# Nanobody variants against a BrnT family toxin

Target, a bacterial BrnT family toxin: MADVIWTWDPHKADINRSKHGLSFETAVLIFRDPCLISDLDPHENEVRWRSLGMVMGVMLLVVHTEPVETLGSSAPVGRIISARKATRVERRAYHNE

Starting nanobody, numbered sequentially along the chain: QVQLQESGGGLVQAGGSLRLSCAASGFDFSSGIMGWYRQAPGKEREFVAAILEDGGTNYADSVKGRFTISRDNAKNTVYLQMNSLKPEDTAVYYCAALNVLDGIPEEYWGQGTQVTVSS

In silico complex, binder last:
């Protein structure tokens, strides 16, 4: 399991919790899923991913930056941008349907 | 430090009901996910139900419509209401919690409570 240090803007975390009822602390849990799948999330200014993973049978879609080597850090650093529960279509994609 | 303690297991006749409780200490109920797994003799531990901090739930297909997970944040307790019990539901039921502690995902388990459903 690759080590990544996940960070986020506390203000964006509060907005996400208001919109989707989900903390970024909970969202990070999907990165323990060995079956996690990721697709590139187009963005003008940085490399972003949409990662689809499962935690206790609950499937989440998490938008985050690509982890990058950062001065002063022992591991690549990634940033959580948004998180929500997966849709029915996204669940089927995870299961190859 | 997180501690999870299950209660409410026992022997019940098929068609009956039980309510399991899981009291948590040291767990921040404002984030993370809690749920129930079960393990029958000679079988792998299987997912039963989960509940998110916002009250959203998920159930294994085998228990949908019969089991209900809920939480009481004031009591730091998660419940599993099990109705229309079948002999197939016989297992040790484990409470589980996942949260992030100091940036690290952590997994916590209770000691388990036996549920036995007689035909």
């Amino acid at each position: 399991m690759a080590d990544v240090i996940w960070t986020w803007d506390p203000h964006k975390a509060d907005i996400n919790r208001s919109k989707h009822g989900l903390s970024f602390e909970t969202a990070v849990l999907i990165f323990r899923d060995p079956c996690l799948i990721s697709d590139l999330d187009p963005h003008e200014n940085e490399v972003r991913w949409r990662s689809l993973g499962m935690v206790m049978g609950v499937m989440l879609l998490v938008v985050h930056t690509e982890p990058v080597e950062t001065l002063g850090s022992s591991a690549p650093v990634g940033r959580i941008i948004s998180a929500r529960k997966a849709t029915r279509v996204e669940r089927r994609a995870y299961h190859n349907e | 430090q997180v501690q999870l303690q299950e209660s409410g297991g026992g022997l019940v006749q098929a068609g009956g009901s039980l309510r399991l409780s899981c009291a948590a200490s040291g767990f921040d109920f404002s984030s993370g996910i809690m749920g129930w797994y079960r393990q029958a003799p000679g079988k792998e531990r299987e997912f039963v139900a989960a509940i998110l901090e916002d009250g959203g739930t998920n159930y294994a297909d085998s228990v949908k419509g019969r089991f209900t997970i809920s939480r009481d944040n004031a009591k730091n307790t998660v419940y599993l209401q099990m109705n229309s019990l079948k002999p197939e539901d016989t297992a040790v039921y484990y409470c589980a919690a996942l949260n992030v502690l100091d940036g690290i995902p952590e997994e916590y388990w209770g000691q388990g409570t036996q549920v036995t459903v007689s035909s």

All structures and outcomes here are computed predictions, not experimental measurements.

1. The change is D54T, in CDR2, where binder Asp54 rests against target Gly21 and forms a salt bridge with target Lys85. With D54T, the binder's predicted hold on the target loosens, and the starting design remains the current lead. Thr54 hydrogen-bonds to the Gly21 backbone, but the salt bridge is gone and binder Leu52 leaves target Val58. The new bond probably does not repay those losses.

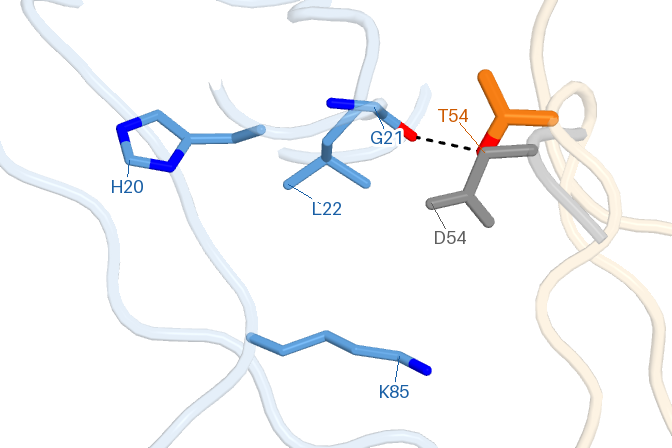
D54T, with the old side chain in gray, the new one in orange, and target His20, Gly21, Leu22 and Lys85 in blue. In every panel, a dashed line is a polar contact in that particular model; the description keeps to bonds found in a majority of the models.

2. S31W replaces a CDR1 serine that only grazes target Ser23, Glu25 and Thr26. Predicted affinity after this change is reduced. Trp31 finds no lasting partner, although binder Ile104 now meets target Ile5. This polar patch seems to offer no pocket for a large ring.

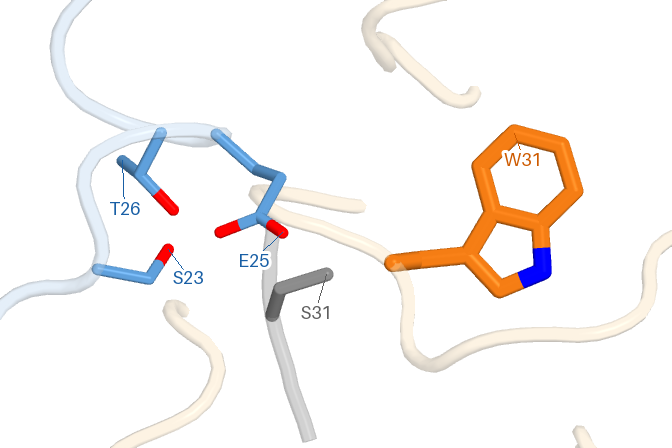
S31W, shown with target Ser23, Glu25 and Thr26.

3. G35Y adds a ring at binder Gly35, a CDR1 residue just within reach of target Met56. Relative to the current lead, it makes the modelled interaction far weaker. No reliable pose emerges, so new contacts cannot be read. Tyrosine may crowd the space that Met56 occupies.

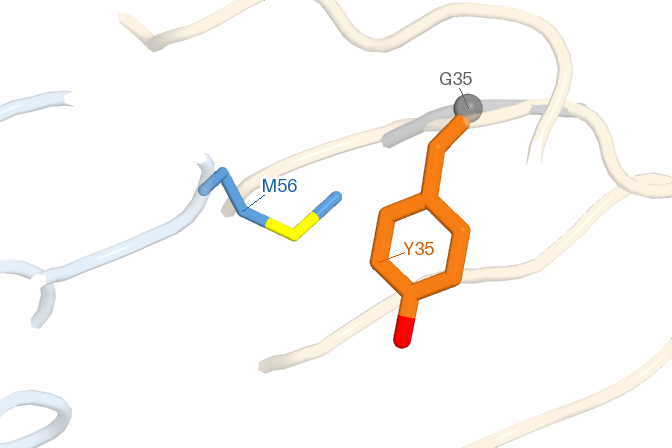
G35Y with target Met56, the old binder laid onto the new pose.

4. N58D alters CDR2 Asn58, which lies against target Gly57 and hydrogen-bonds to its backbone. After N58D, the binder is predicted to hold on more tightly, and this variant becomes the current lead. The pose shifts, leaving Asp58 in light contact with target Gly57, Val58, Met59, Lys85 and Arg91. Binder Tyr37 gains a hydrogen bond to the target Met56 backbone, while binder Gly32 loses its bond to target Thr26. The negative charge plausibly suits the nearby lysine and arginine, though the rearrangement may also contribute.

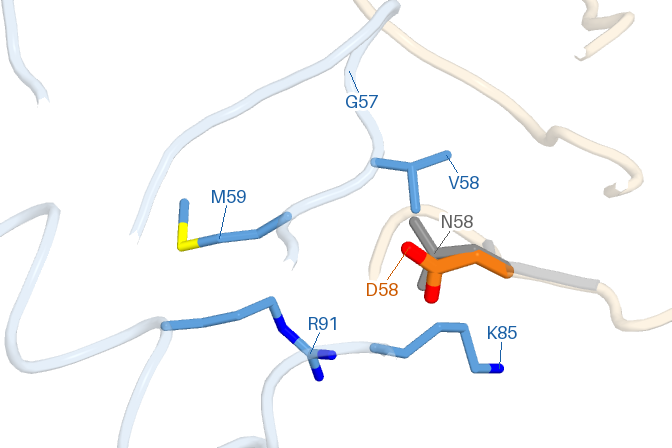
N58D with target Gly57, Val58, Lys85 and Arg91, the old binder laid onto the new pose.

5. This variant combines S30E, D58Q and E107M. In the binder, the Ser30 backbone hydrogen-bonds to target Arg17, Asp58 sits near target Lys85 and Arg91, and Glu107 leans on target Met56. Predicted binding suffers badly. Glu30 only brushes Arg17, Gln58 meets target Val58, and Met107 stays on Met56. Binder Tyr37 loses its hydrogen bond, and binder Asp54 loses a salt bridge to Arg17. These polar losses may explain the drop, but no single change can be blamed.

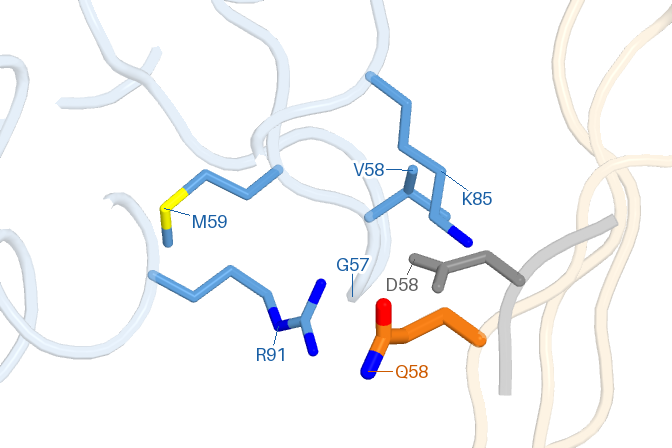
D58Q, shown with target Gly57, Val58, Lys85 and Arg91.

6. E53D shortens CDR2 Glu53, which hydrogen-bonds to target Ser23 and Thr26. In its presence, computed binding appears diminished. Asp53 keeps the same bonds, while binder Leu52 moves from target Lys85 to target Leu22 and binder Asp58 settles against Lys85. The contacts do not clearly explain the result.

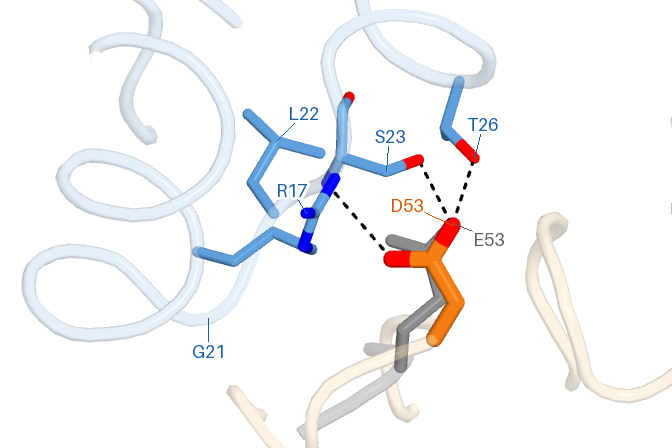
E53D, shown with target Leu22, Ser23 and Thr26.

7. D54T, G56F and G103R come together. Binder Asp54 touches target Gly21 and forms a salt bridge with target Arg17, while Gly56 in CDR2 and Gly103 in CDR3 have no stable partners. With these changes, the predicted hold tightens greatly, and all three are carried forward in the current lead. In a shifted pose, Thr54 contacts target Arg17, Gly21 and Leu22 and hydrogen-bonds to the Gly21 backbone. Phe56 covers target Gly21, Leu22 and Lys85, binder Asp58 gains a salt bridge to Lys85, and Arg103 stays unengaged. Since D54T alone was unfavorable earlier, surface buried by the new ring is a plausible cause, but its share is not isolated.

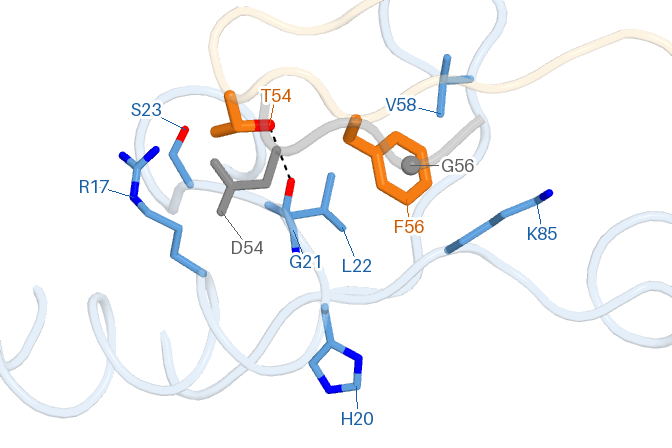
D54T and G56F, shown with target Arg17, Gly21, Leu22 and Lys85.

8. I33Y enlarges CDR1 Ile33, which sits against target Thr26 and Met56. Predicted affinity afterwards is sharply reduced. Tyr33 keeps those partners, adds target Val55 and Val58, and hydrogen-bonds to the Val55 backbone. The added contacts do not account for the loss; fitting a bulky ring and burying its hydroxyl may cost more than they return.

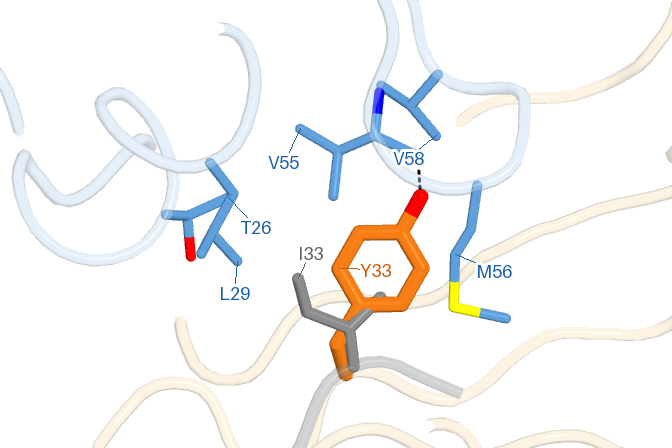
I33Y, shown with target Thr26, Val55, Met56 and Val58.

9. The changes are E53Y, A97L and E107Y. Binder Glu53 hydrogen-bonds to target Ser23 and Thr26; in CDR3, Ala97 skims target Met56 and Glu107 rests on it. Relative to the current lead, the predicted interaction is much weaker. The binder cannot be placed with confidence. Lost hydrogen bonds and crowding around Met56 are both possible causes.

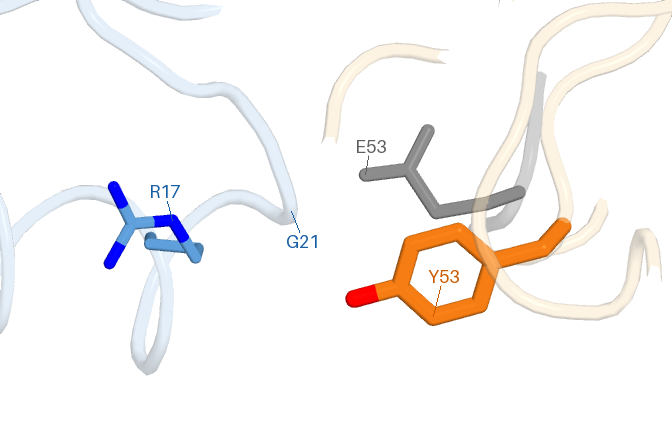
E53Y with target Arg17 and Gly21, the old binder laid onto the new pose.

10. This variant carries I33V, E53D and L98I. Binder Ile33 touches target Thr26 and Met56, binder Glu53 bonds to target Ser23 and Thr26, and CDR3 Leu98 lies against Met56. After these changes, the binder is expected to hold on about as tightly as the current lead, which is retained. Each new residue keeps those partners, Asp53 comes near the like charge of target Glu25, and binder Phe47 reaches Met56. Similar side chains seem tolerated together, though gains and losses could be cancelling.

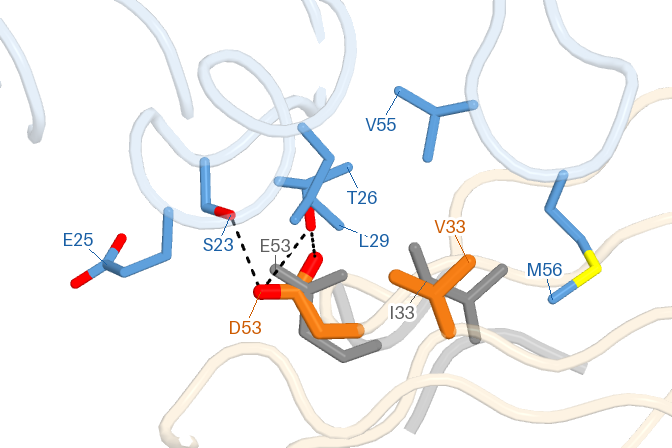
I33V and E53D, shown with target Ser23, Glu25, Thr26 and Met56.

11. I33F, E53N and L98S alter the same binder positions, which between them engage target Ser23, Thr26 and Met56. Here, modelled binding suffers severely. There is no trustworthy pose to inspect. A ring at 33 may crowd the site, asparagine removes the charge at 53, and serine at 98 probably leaves Met56 less covered, but their effects cannot be separated.

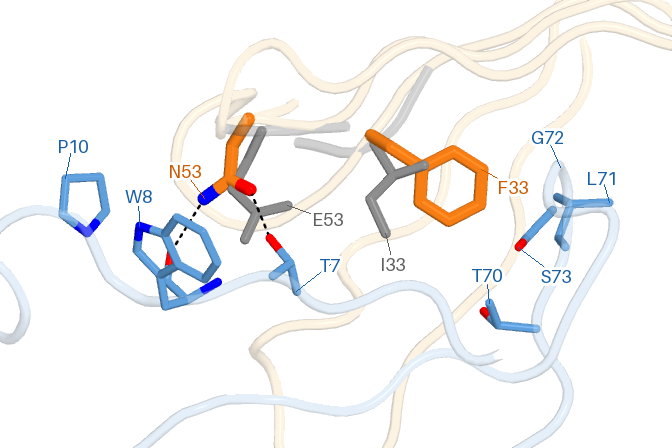
I33F and E53N with target Trp8, Pro10 and Leu71, the old binder laid onto the new pose.

12. I104L changes CDR3 Ile104, which has no persistent contact with the target. In its presence, predicted binding appears unaffected, and the current lead stands. Leu104 is equally unengaged, which probably explains why its different branching matters little.

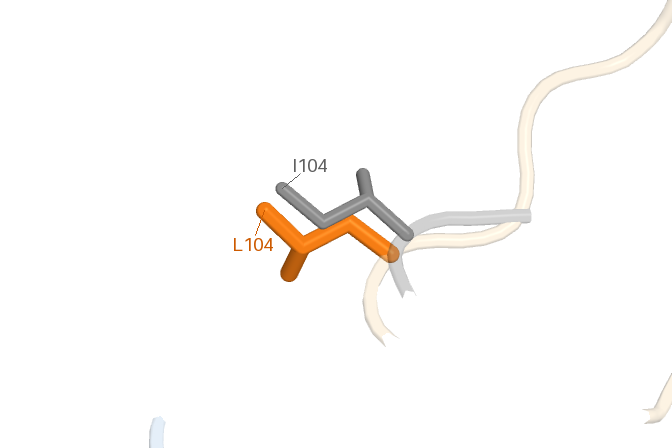
I104L, with no target residue near enough to draw.

13. L52G removes a CDR2 side chain that lightly touches target Leu22, Thr26 and Val58. With L52G, the computed hold loosens greatly. Gly52 makes no lasting contact, and binder Thr54 loses Leu22, although binder Phe56 reaches Val58 and the binder Thr57 backbone bonds to target Lys85. Leucine may fill space and brace the loop, whereas glycine would leave a gap and add flexibility.

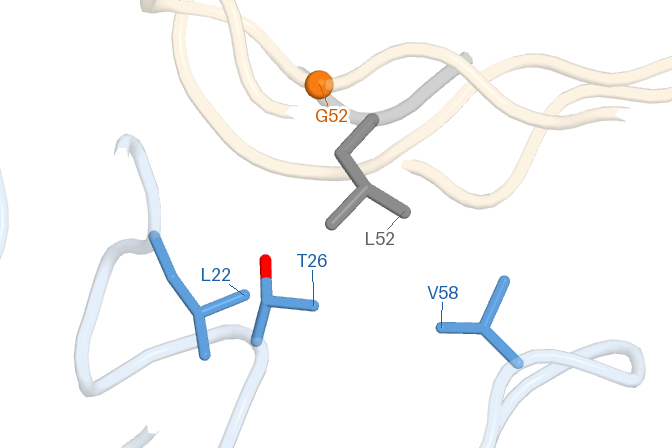
L52G, shown with target Leu22, Thr26 and Val58.

14. D58M, A96I and L98V are combined. Binder Asp58 touches target Val58 and pairs with target Lys85; in CDR3, Ala96 grazes target Met56 and Leu98 rests against it. Predicted affinity after these changes is much reduced. Met58 keeps its neighbors without the salt bridge, and Ile96 and Val98 both contact Met56. Binder Thr54 and Phe56 lose target Leu22. The missing charge pair is a likely contributor, though repacking around Met56 could also matter.

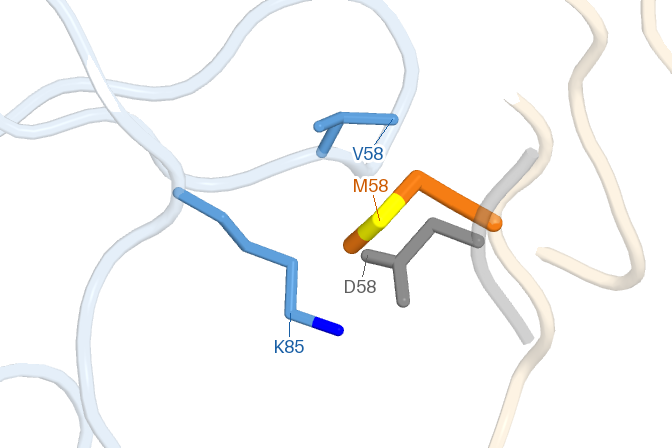
D58M, shown with target Val58 and Lys85.

15. The changes are I33Y, A50M and E53Y. Binder Ile33 contacts target Thr26 and Met56, binder Ala50 brushes target Met56 and Val58, and binder Glu53 bonds to target Ser23 and Thr26. Relative to the current lead, they make the predicted interaction far weaker. No dependable pose is found. I33Y was already costly alone, and further bulk may worsen the fit.

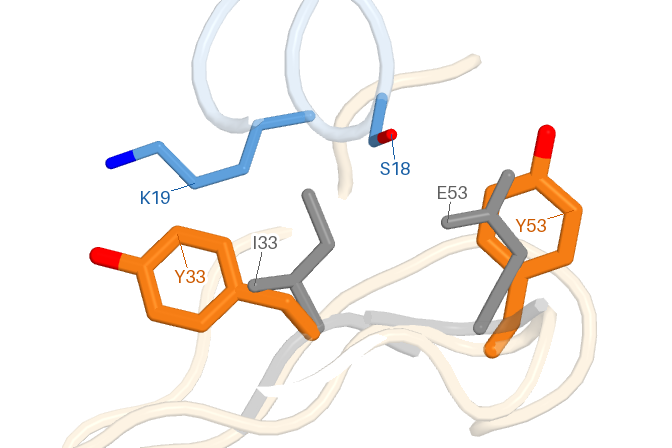
I33Y and E53Y with target Ser18 and Lys19, the old binder laid onto the new pose.

16. D58S replaces binder Asp58, which touches target Val58 and forms the salt bridge with target Lys85. After D58S, the binder is predicted to hold on more loosely than the current lead. Ser58 retains only Val58, and binder Phe56 loses target Leu22. Binder Asp61 gains a salt bridge to target Arg91, but this apparently does not replace the pairing with Lys85.

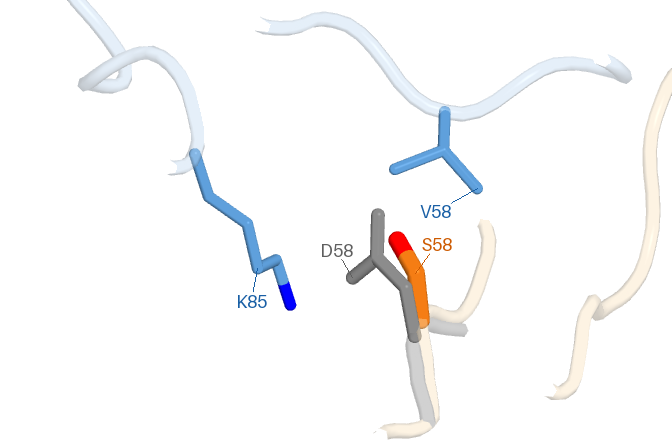
D58S, shown with target Val58 and Lys85.

17. D58W puts an aromatic ring in place of the same aspartate, beside target Val58 and Lys85. Computed binding suffers. The pose shifts, and Trp58 spreads over target Leu22, Val58, Leu60 and Lys85, while binder Ile33 leaves target Thr26 and Met56. Broader nonpolar contact seems unable to offset the lost charge and the displacement.

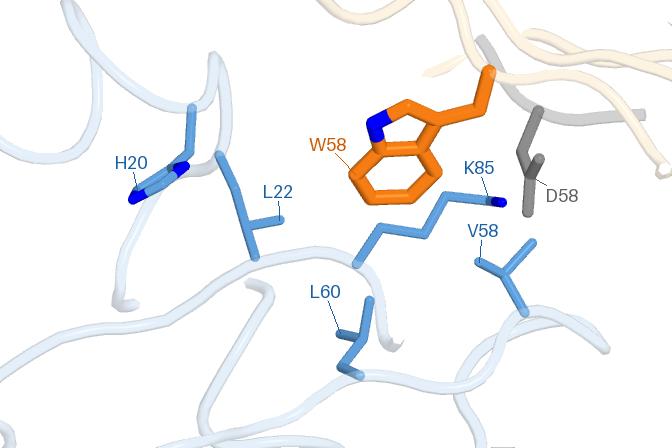
D58W, shown with target Leu22, Val58, Leu60 and Lys85.

18. This variant carries T54N, V100M and P105E. Binder Thr54 contacts target Arg17, Gly21 and Leu22. In CDR3, Val100 touches target Glu25 and Leu29, while Pro105 lies on target Leu29 and Arg32, its backbone hydrogen-bonded to the arginine. With these changes present, modelled binding appears greatly diminished. Asn54 bonds to the backbone of target His20 and Gly21, Met100 meets target Val28 and Leu29, and Glu105 forms a salt bridge with Arg32. Reduced cover of Leu22 and the loss of proline's rigidity may outweigh the polar gains.

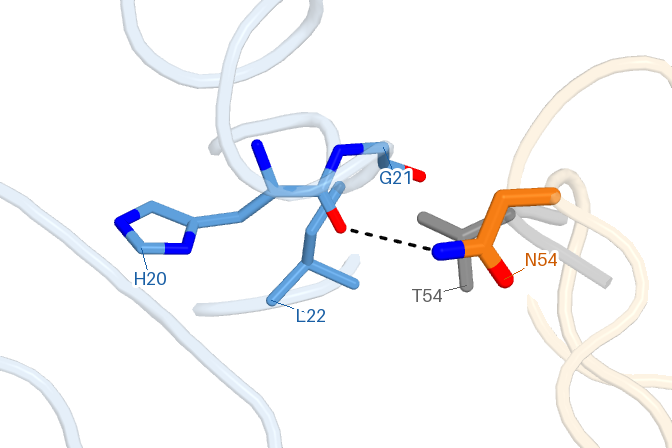
T54N with target His20, Gly21 and Leu22, the old binder laid onto the new pose.

19. E53D, P105L and E107L come together. Binder Glu53 bonds to target Ser23 and Thr26, binder Pro105 engages target Leu29 and Arg32, and binder Glu107 touches target Met56. With these changes, the predicted hold loosens. Asp53 and Leu107 keep their partners, but Leu105 loses Leu29 and the backbone bond to Arg32. Removing proline may contribute, although E53D alone was also unfavorable in an earlier lead.

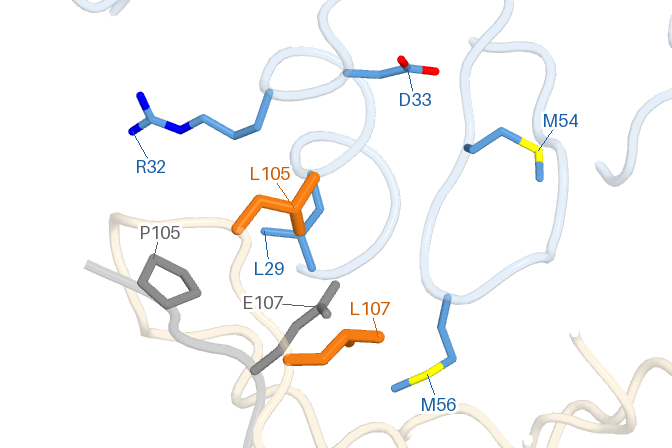
P105L and E107L with target Leu29, Arg32 and Met56, the old binder laid onto the new pose.

The best design overall is variant 7, carrying D54T, G56F, N58D and G103R. It is predicted to bind far better than the start, and its interface is modelled with confidence.

Final sequence: QVQLQESGGGLVQAGGSLRLSCAASGFDFSSGIMGWYRQAPGKEREFVAAILETGFTDYADSVKGRFTISRDNAKNTVYLQMNSLKPEDTAVYYCAALNVLDRIPEEYWGQGTQVTVSS

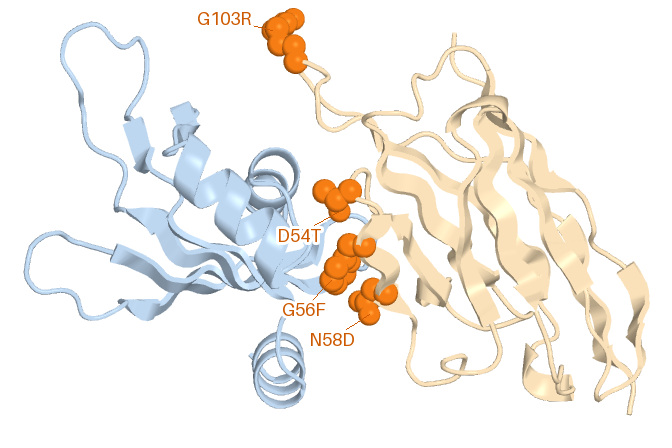
The final complex, with the target in pale blue, the binder in pale orange, and side chains that differ from the start as orange spheres.

The predictions favor a binder whose CDR2 combines charge, hydrogen bonding and nonpolar cover. Aspartate at 58, facing target Lys85, fares better than asparagine, serine or tryptophan. Binder Thr54 and Phe56 cover target Gly21 and Leu22, though their benefit is seen only together and alongside Arg103. Binder Glu53 suits target Ser23 and Thr26, with aspartate tolerated in only one combination, and binder Leu52 is worth keeping despite its light contacts.

Around target Met56, the predictions favor medium-sized aliphatic residues at binder positions 33 and 98, with framework Tyr37 bonding to the target backbone. Binder Val100 and Pro105 cover the target helix bearing Leu29 and Arg32, although neither is tested alone. The changes to avoid in the binder are large rings at 31, 33 or 35, glycine at 52, and loss of the acid at 58, even when the replacement makes more contacts.